Client: An arginine sits in a loop of my target, the type I-E CRISPR-associated protein Cse2/CasB from Hyphomicrobiales, at a site that also includes hydrophobic helix residues.

The target sequence is MPSDEKEITPTLGEAIGRLASAMLRLAPGELARLRRMQADGPGELIFWKLAISCGLRTDDKGMELVRIMAILAPKGEPGSRTQFHNFEQSFGTKLAETQYSEKRLSRFLELQFEERAEALERMARWLRARGGTPVNCRDIACLLFSGDVKYARTLAESYYREFDKDPKKDAAA

The starting nanobody is QVQLVESGGGLVQPGRSLRLSCAASGYTGTIYRMAWYRQAPGKQRELVASIIINGITNYADSVKGRFTISRDNGKNTVYLQMNSLKPEDTAVYYCNVDMLDYWGQGTQVTVSS

Backbone model:
């Protein structure tokens, strides 16, 4: 009984949407295991189930993404969770809305590609702590998976378009 | 700037073979997955085959046993050997890397008597 869904590698956006939906339904212990998962180890069983069913890469970058998304996901029972992913809520916009500083953003933009995973995790913890969800998790994945400068430029542009709306930015400078 | 260049398409009779290739340039980092998709007129783009860096492959049921995907990691190039071609294999074939939104121009494969 072939299933085109199993054999189709979805777009990154499709994989992110499926993953975010599946994570809302995880038991609290499963979600906690994903938040603690080490990307350089064998991975949690629930990671393997999610990554394969959603069409996500299963290497260290896939594990890093799933851990970051688990950090963003609400804690608690599945029935009480609101969605933490939204394609219309860019990562840069949410950082600006939660007042992630220009200095911290500048440091991120100067990082080598290989240094991004740890920094993105810290940025996800920032957003979670400050009510910065829902957020576009595809933006995060693109920054994690590719060193193409276009993703860094998109992050900066969306940040400053929102930052420039803040009437108090001149007072804080 | 990432570029994907597909080649090797053409017009062939049913039962014949073609070999497609796609070179990826400008990619920063290791390419984990390379894949071939195809799109026939009026249809959605569909996965044909994929191969990850350690050589594990996946094929659509419609091409299993007839198509073989391979890659040359030193050249960031993916290949698709297409044997026993059928009219339903007619499509534009595109390569893709790491599920990211990088697409080339595609290469047309037409199987017709």
């Amino acid at each position: 009984m072939p299933s085109d869904e199993k054999e189709i590698t979805p777009t990154l956006g499709e994989a992110i949407g499926r993953l975010a939906s599946a994570m809302l339904r995880l038991a609290p212990g499963e979600l906690a295991r994903l938040r603690r998962m080490q990307a350089d180890g064998p991975g949690e069983l629930i990671f393997w189930k999610l990554a394969i069913s959603c069409g996500l890469r299963t290497d260290d970058k896939g594990m890093e993404l799933v851990r970051i998304m688990a950090i963003l996901a609400p804690k608690g029972e599945p029935g009480s969770r609101t969605q933490f992913h939204n394609f219309e809520q860019s990562f840069g916009t949410k950082l600006a809305e939660t007042q992630y500083s220009e200095k911290r953003l500048s440091r991120f933009l100067e990082l080598q590609f290989e240094e991004r995973a740890e920094a993105l995790e810290r940025m996800a913890r920032w957003l979670r702590a400050r009510g910065g969800t829902p957020v576009n998790c595809r933006d995060i994945a693109c920054l994690l998976f590719s060193g193409d400068v276009k993703y860094a430029r998109t992050l900066a542009e969306s940040y400053y378009r929102e930052f420039d709306k803040d009437p108090k930015k001149d007072a804080a400078a | 700037q990432v570029q994907l260049v597909e080649s090797g398409g053409g017009l062939v009779q049913p039962g014949r073979s073609l070999r497609l290739s796609c070179a990826a340039s400008g990619y920063t980092g290791t390419i984990y997955r390379m894949a071939w998709y195809r799109q026939a007129p009026g249809k959605q783009r569909e996965l044909v085959a994929s191969i990850i860096i350690n050589g594990i492959t996946n094929y659509a049921d419609s091409v299993k046993g007839r198509f073989t995907i391979s890659r040359d990691n030193g050249k960031n190039t993916v290949y698709l050997q297409m044997n026993s071609l059928k009219p339903e294999d007619t499509a534009v074939y595109y390569c893709n890397v790491d599920m990211l939104d990088y697409w080339g121009q595609g290469t047309q494969v037409t199987v017709s008597s």

Consultant: I number each chain sequentially, without an antibody scheme. Every structure and binding effect here is computed, and none is measured. Each round's substitutions go into the template, the best binder so far.

Client: First come Y to T at position 32 and R to F at position 33, in CDR1. Binder Y32 lies against target R57 and D59 and hydrogen-bonds to T58, while binder R33 grazes target T9. Would this variant outcompete the template?

Consultant: No, it is predicted to lose heavily, and it has no reliable pose. Threonine probably covers too little of that loop, though either substitution could be responsible.

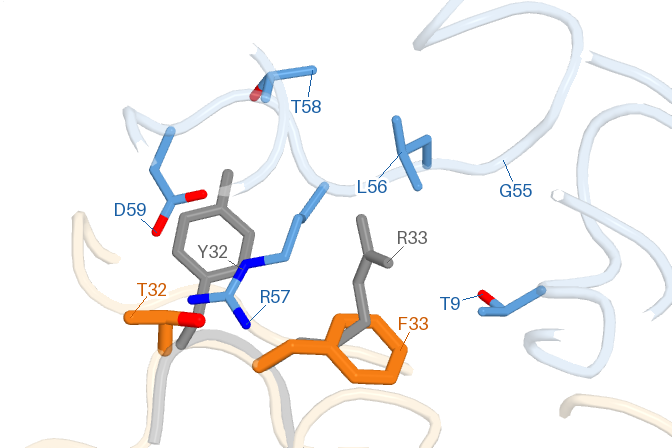
Y to T at position 32 and R to F at position 33, overlaid on the earlier pose near target T9 and R57 to D59, with old side chains gray, new ones orange and target residues blue. Only one of the repeated predictions is pictured each time, with dashes for its possible hydrogen bonds; the discussion ignores those that don't recur across predictions.

Client: Take G to I at position 29 and Y to D at position 102. Binder G29 brushes target F113. Y102, in CDR3, hydrogen-bonds to target S146 and D148 and rests on D148 and K150. Good or bad for binding?

Consultant: Bad, in the prediction, with no dependable placement. Aspartate removes a ring and may repel target D148, but the isoleucine could also contribute.

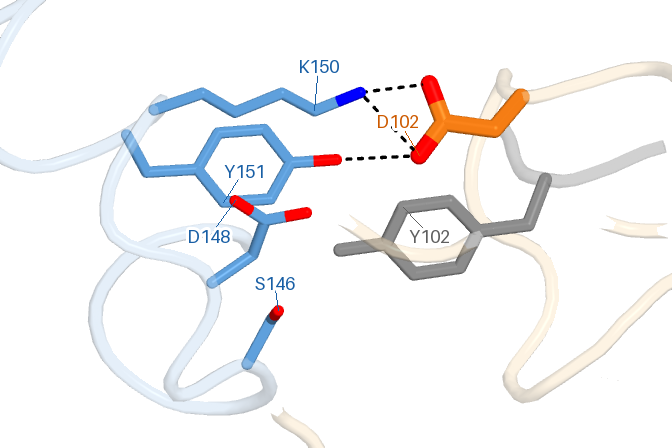
Y to D at position 102, with target S146, D148, K150 and Y151.

Client: Consider M to Y at position 99 and L to I at position 100. Binder M99 touches target P10, and L100 meets target C142 and F145. How does predicted affinity change?

Consultant: It falls sharply, and the pose becomes uncertain. A bulky ring or a branch close to the backbone might fit poorly in this part of CDR3.

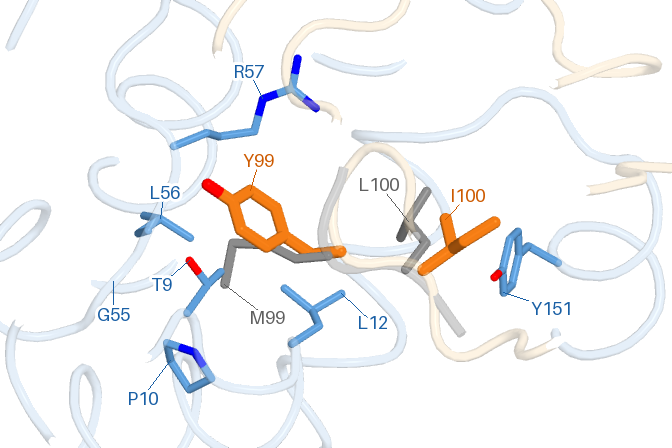
M to Y at position 99 and L to I at position 100, overlaid on the earlier pose near target P10, L12 and Y151.

Client: Would M to E at position 99, replacing that methionine against target P10, be preferred over the template?

Consultant: Yes, it is predicted to bind better and becomes the template. E99 lies against target T11 and L12, and its backbone hydrogen-bonds to target R138. Binder S50 gains a hydrogen bond to target T9, while binder Y102 loses its bond to D148. Glutamate may suit the positive surroundings of R138, although it forms no salt bridge.

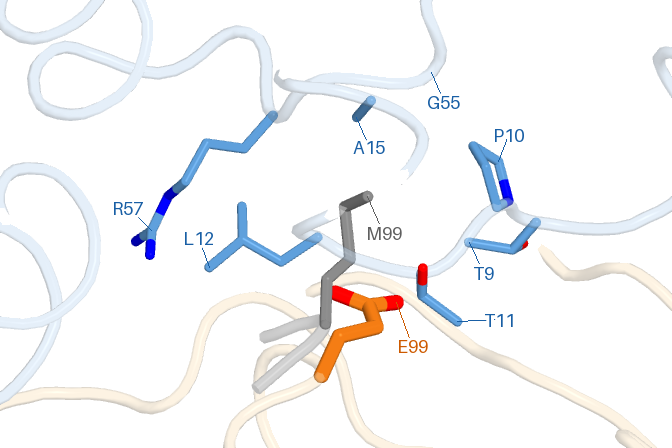
M to E at position 99, with target P10, T11 and L12.

Client: Now E to Y at position 99, with D to I at position 101. Besides those E99 contacts, binder D101 has a salt bridge to target R138 and backbone hydrogen bonds to K150 and Y151. Would this outcompete the template?

Consultant: No, it is expected to lose badly, with no trustworthy pose. Removing both acids probably leaves target R138 without a charge partner.

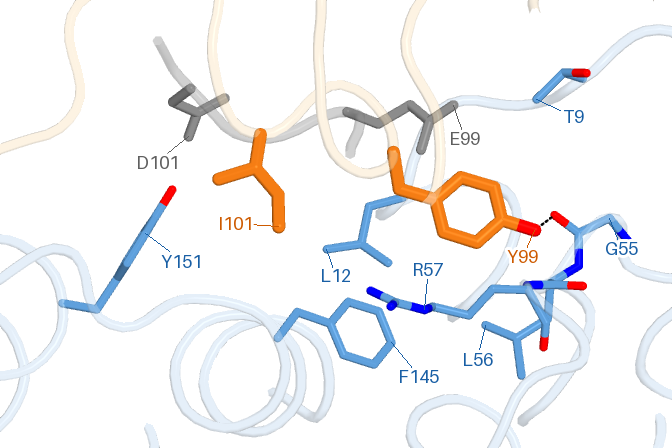
E to Y at position 99 and D to I at position 101, with target L12, F145 and Y151.

Client: Is Y to H at position 32, where the tyrosine covers target R57 to D59, good or bad?

Consultant: Very bad for predicted binding, and no clear pose emerges. This substitution stands alone, so it suggests that a smaller, more polar ring cannot cover that loop adequately.

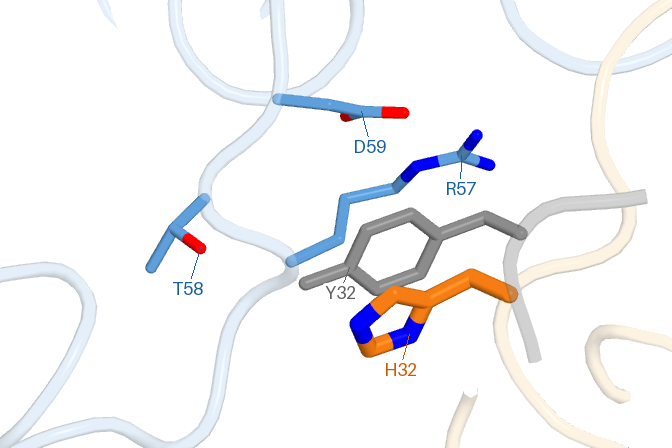
Y to H at position 32, with target R57, T58 and D59.

Client: Describe the effect of T to S at position 28. That CDR1 threonine leans on target F113.

Consultant: Predicted affinity drops steeply, and the binder has no convincing placement. Serine lacks only a methyl group, so nonpolar contact with the phenylalanine probably matters.

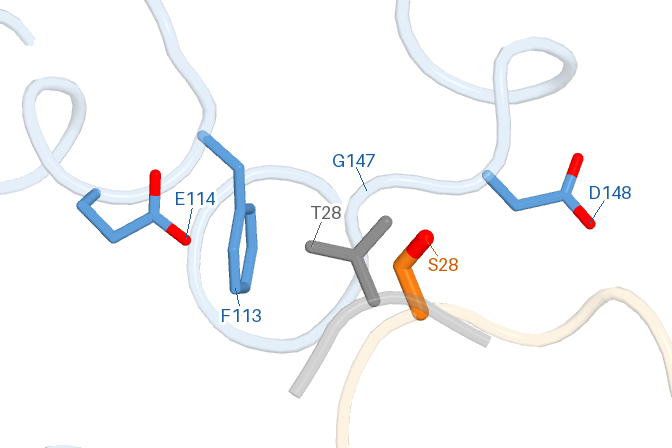
T to S at position 28, with target F113 and G147.

Client: Take Y to R at position 32 and Y to G at position 102. The first tyrosine covers target R57 to D59. The second hydrogen-bonds to target S146 and lies along D148, K150 and Y151. Would the variant be preferred?

Consultant: No, the template is predicted to bind far better, and the variant's pose is unresolved. Both rings go, and arginine may repel target R57, but I cannot apportion the loss.

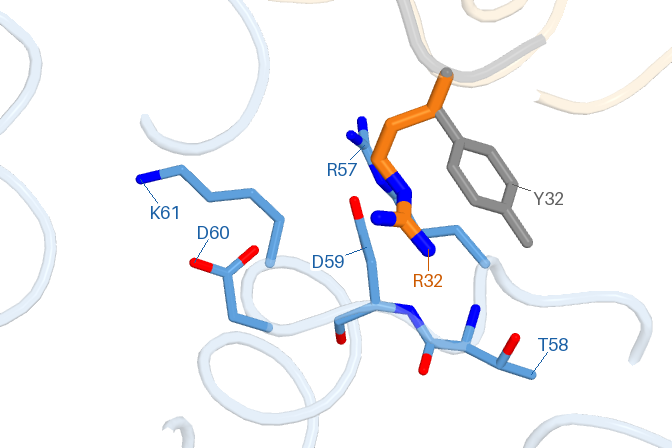
Y to R at position 32, overlaid on the earlier pose near target R57, T58 and D59.

Client: What about E to Y at position 99 with D to Y at position 101? Binder E99 touches target T11 and L12, and both acids bond to target R138, E99 through its backbone. Would this outcompete the template?

Consultant: No, it is modelled as far weaker, without a credible pose. Lost charge and added bulk are both plausible causes. Tyrosine at 99 appears only in paired substitutions, so its own effect is unknown.

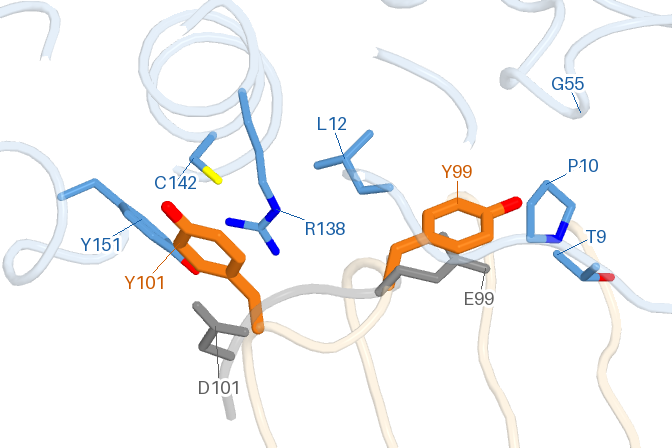
E to Y at position 99 and D to Y at position 101, overlaid on the earlier pose near target L12, R138 and Y151.

Client: Binder D98 forms a salt bridge with target R57. Good or bad: D to N at position 98?

Consultant: Neither, as predicted binding is about the same, so the template stays. N98 only skims R57. Binder E99 loses its bond to target R138 and L100 its contact with Y151, while Y102 regains its bond to target D148. The salt bridge seems dispensable, perhaps because exposed ion pairs often contribute little.

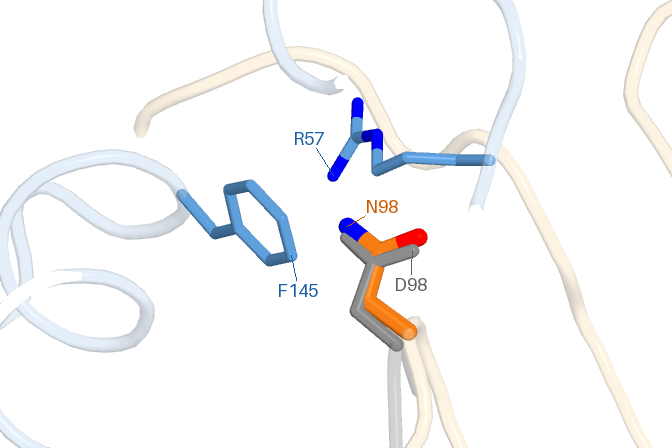
D to N at position 98, with target R57 and F145.

Client: Next are L to M at position 100 and D to Q at position 101. Binder L100 sits against target C142 and Y151, and D101 bonds to target R138, K150 and Y151. What happens to predicted affinity?

Consultant: It falls. M100 contacts target D148 and Y151 and makes a backbone hydrogen bond to K150, but Q101 keeps no stable contact. Binder Y32 gains target T11, and Y102 loses K150. The missing salt bridge is a likely cause, though methionine may share the blame.

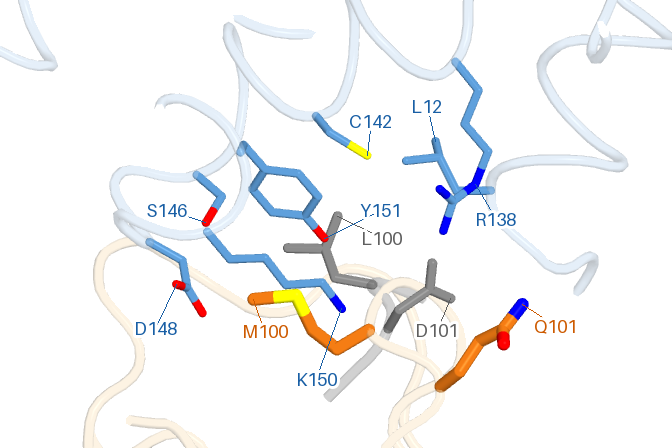
L to M at position 100 and D to Q at position 101, with target R138, C142, K150 and Y151.

Client: Consider Y to W at position 32 and Y to F at position 102. These tyrosines hydrogen-bond to target T58 and S146 respectively, and lie against the neighbouring loops. Would the variant be preferred?

Consultant: Yes, it is predicted to bind far better, and it becomes the template. W32 spreads over target R57, T58 and D59, while F102 keeps D148, K150 and Y151. The tyrosines' hydrogen bonds disappear, but binder L100 gains target F145 and D101 adds a hydrogen bond to Y151. Broad ring surfaces seem to matter more than hydroxyls, though neither substitution can take sole credit.

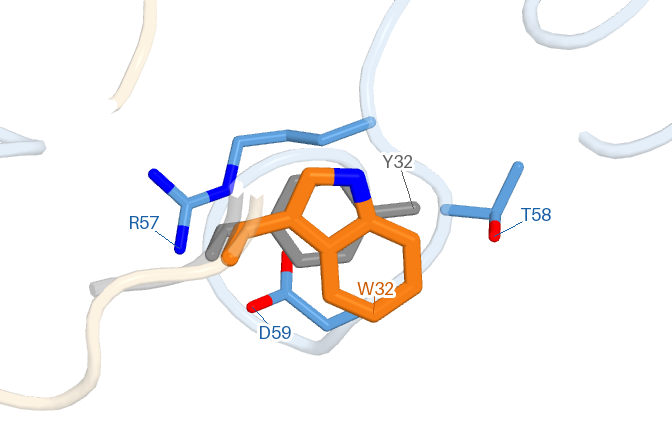
Y to W at position 32, with target R57, T58 and D59.

Client: Binder T28 now touches target F113 and G147. Would T to I at position 28 outcompete the template?

Consultant: Yes, plausibly it would, according to the prediction, and it is carried forward. I28 keeps both contacts and adds a backbone-to-backbone hydrogen bond with G147. Binder Y27 gains contact with target S146 and the T30 backbone bonds to R57, while L100 loses F145. Alongside the serine result, this suggests that F113 favors a larger nonpolar neighbour.

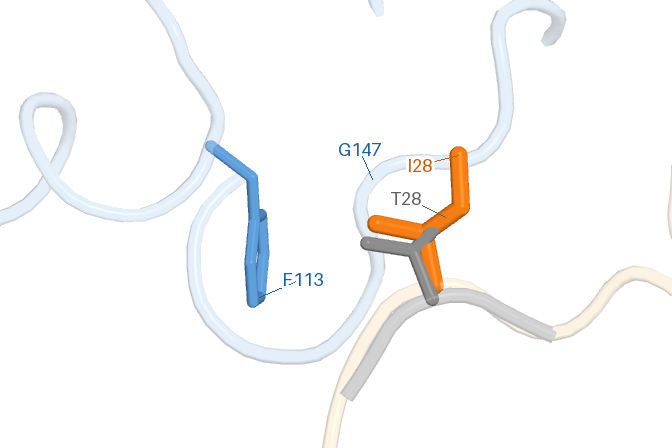
T to I at position 28, with target F113 and G147.

Client: Take Y to S at position 27 and L to F at position 100. Binder Y27 hydrogen-bonds to the backbone of target F145 and rests on S146, and L100 touches target C142. Good or bad?

Consultant: Very bad, as modelled. S27 has no lasting contact. F100 meets target F145, S146 and Y151, with backbone bonds to K150 and Y151, but the pose shifts. Contacts around target I8 and T9 rearrange, and binder L47 leaves T9. Losing the tyrosine or accommodating the new ring may displace the binder.

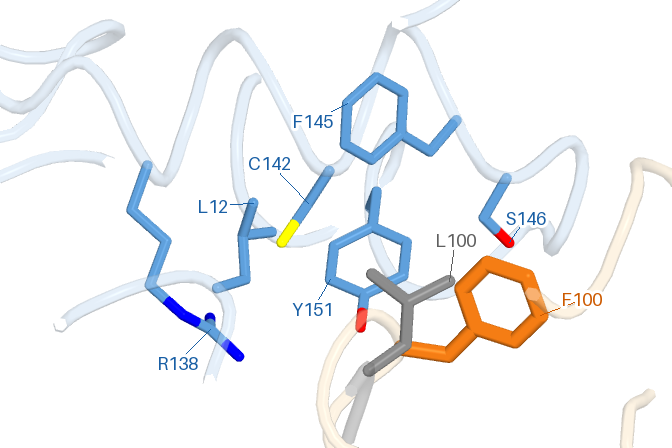
L to F at position 100, with target C142, F145, S146 and Y151.

Client: Describe the effect of R to K at position 33 with D to K at position 98. Binder R33 contacts target T9, and D98 pairs with target R57.

Consultant: Predicted affinity plunges, leaving no reliable pose. Since neutral asparagine is tolerated at 98, repulsion between lysine and R57 is a better guess than the lost salt bridge alone. The change at 33 may matter too.

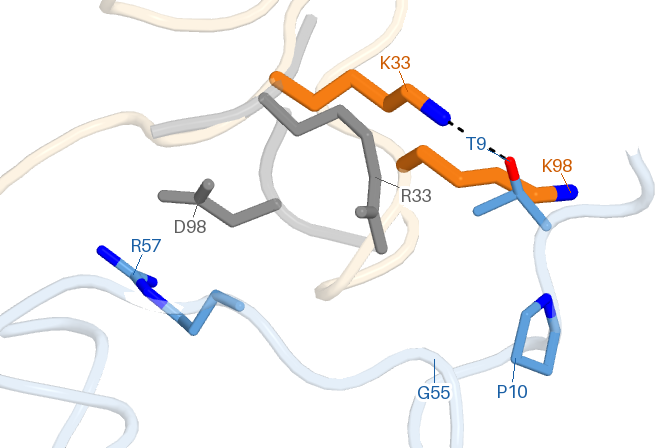
R to K at position 33 and D to K at position 98, with target T9, G55 and R57.

Client: Binder S50, in CDR2, hydrogen-bonds to target T9. Would S to T at position 50 be preferred?

Consultant: No, neither is predicted to bind better, so the template stays. T50 keeps the hydrogen bond, and its extra methyl apparently adds little.

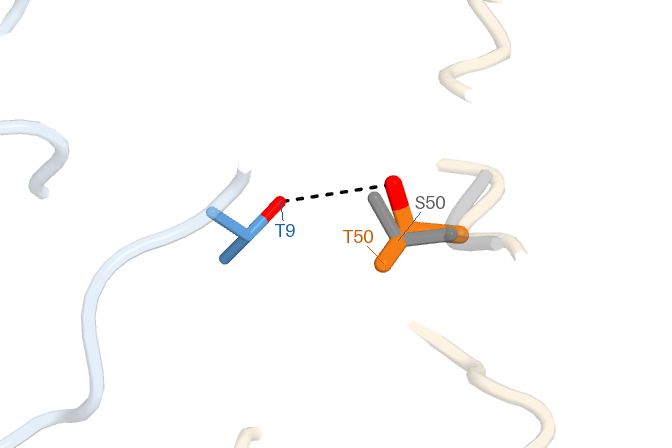
S to T at position 50, with target T9.

Client: Now pair S to T at position 50 with I to T at position 52. The serine bonds to target T9, and the isoleucine has no regular contact. Would this outcompete the template?

Consultant: Yes, it is expected to win, and both substitutions are kept. T50 now nestles against T9 as well as bonding to it, and binder R33 gains a hydrogen bond to the backbone of target G55. Since T50 alone is neutral, the gain points to T52 or the combination. T52 has no regular contact either, so its effect may be indirect.

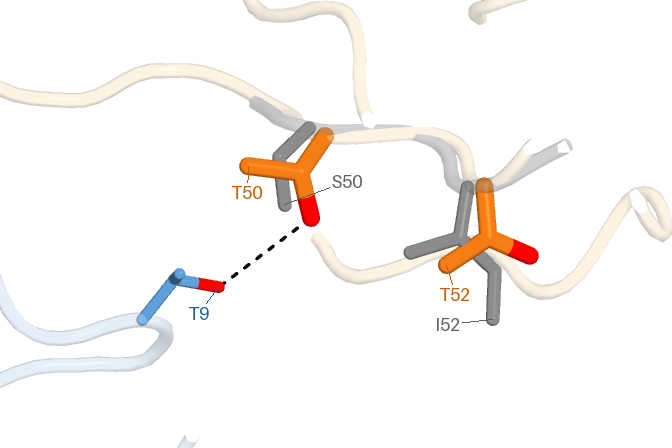
S to T at position 50 and I to T at position 52, with target T9.

Client: Good or bad: L to K at position 100, where the leucine lies against target C142 and Y151?

Consultant: Very bad in the prediction, with no settled pose. Lysine probably pushes a positive charge into a hydrophobic patch near target R138.

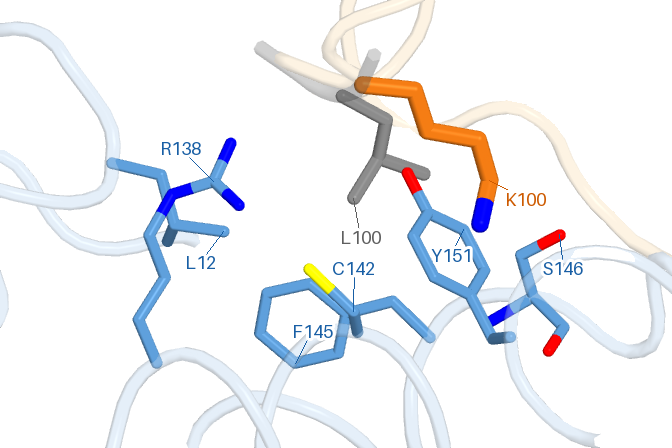
L to K at position 100, overlaid on the earlier pose near target R138, C142 and Y151.

Client: Which design is best overall?

Consultant: The template carrying I28, W32, T50, T52, E99 and F102. It is predicted to bind far better than the start, with a confidently modelled interface.

Its sequence is QVQLVESGGGLVQPGRSLRLSCAASGYIGTIWRMAWYRQAPGKQRELVATITINGITNYADSVKGRFTISRDNGKNTVYLQMNSLKPEDTAVYYCNVDELDFWGQGTQVTVSS

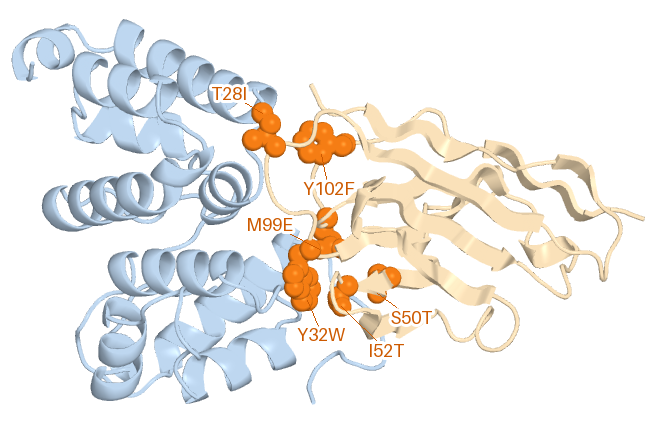
The final complex, with the target pale blue, the binder pale orange and side chains that differ from the start as orange spheres.

Client: What does this target want from a binder?

Consultant: In CDR1, the predictions favor a nonpolar side chain at 28 against target F113, a large aromatic at 32 over target R57 to D59, and keeping Y27 beside target F145 and S146. In CDR3, they favor glutamate at 99 by target L12, leucine at 100 against C142 and Y151, aspartate at 101 facing R138, and phenylalanine at 102 along D148, K150 and Y151. In CDR2, they favor threonines together at 50 and 52, the first bonding to target T9. Position 98 tolerates aspartate or asparagine.

They disfavor serine at 28, histidine at 32 and lysine at 100. Evidence from paired substitutions, which is less certain, also argues against removing the acid at 101, stripping the ring from 27 or 102, and placing positive charge at 32 or 98 beside target R57.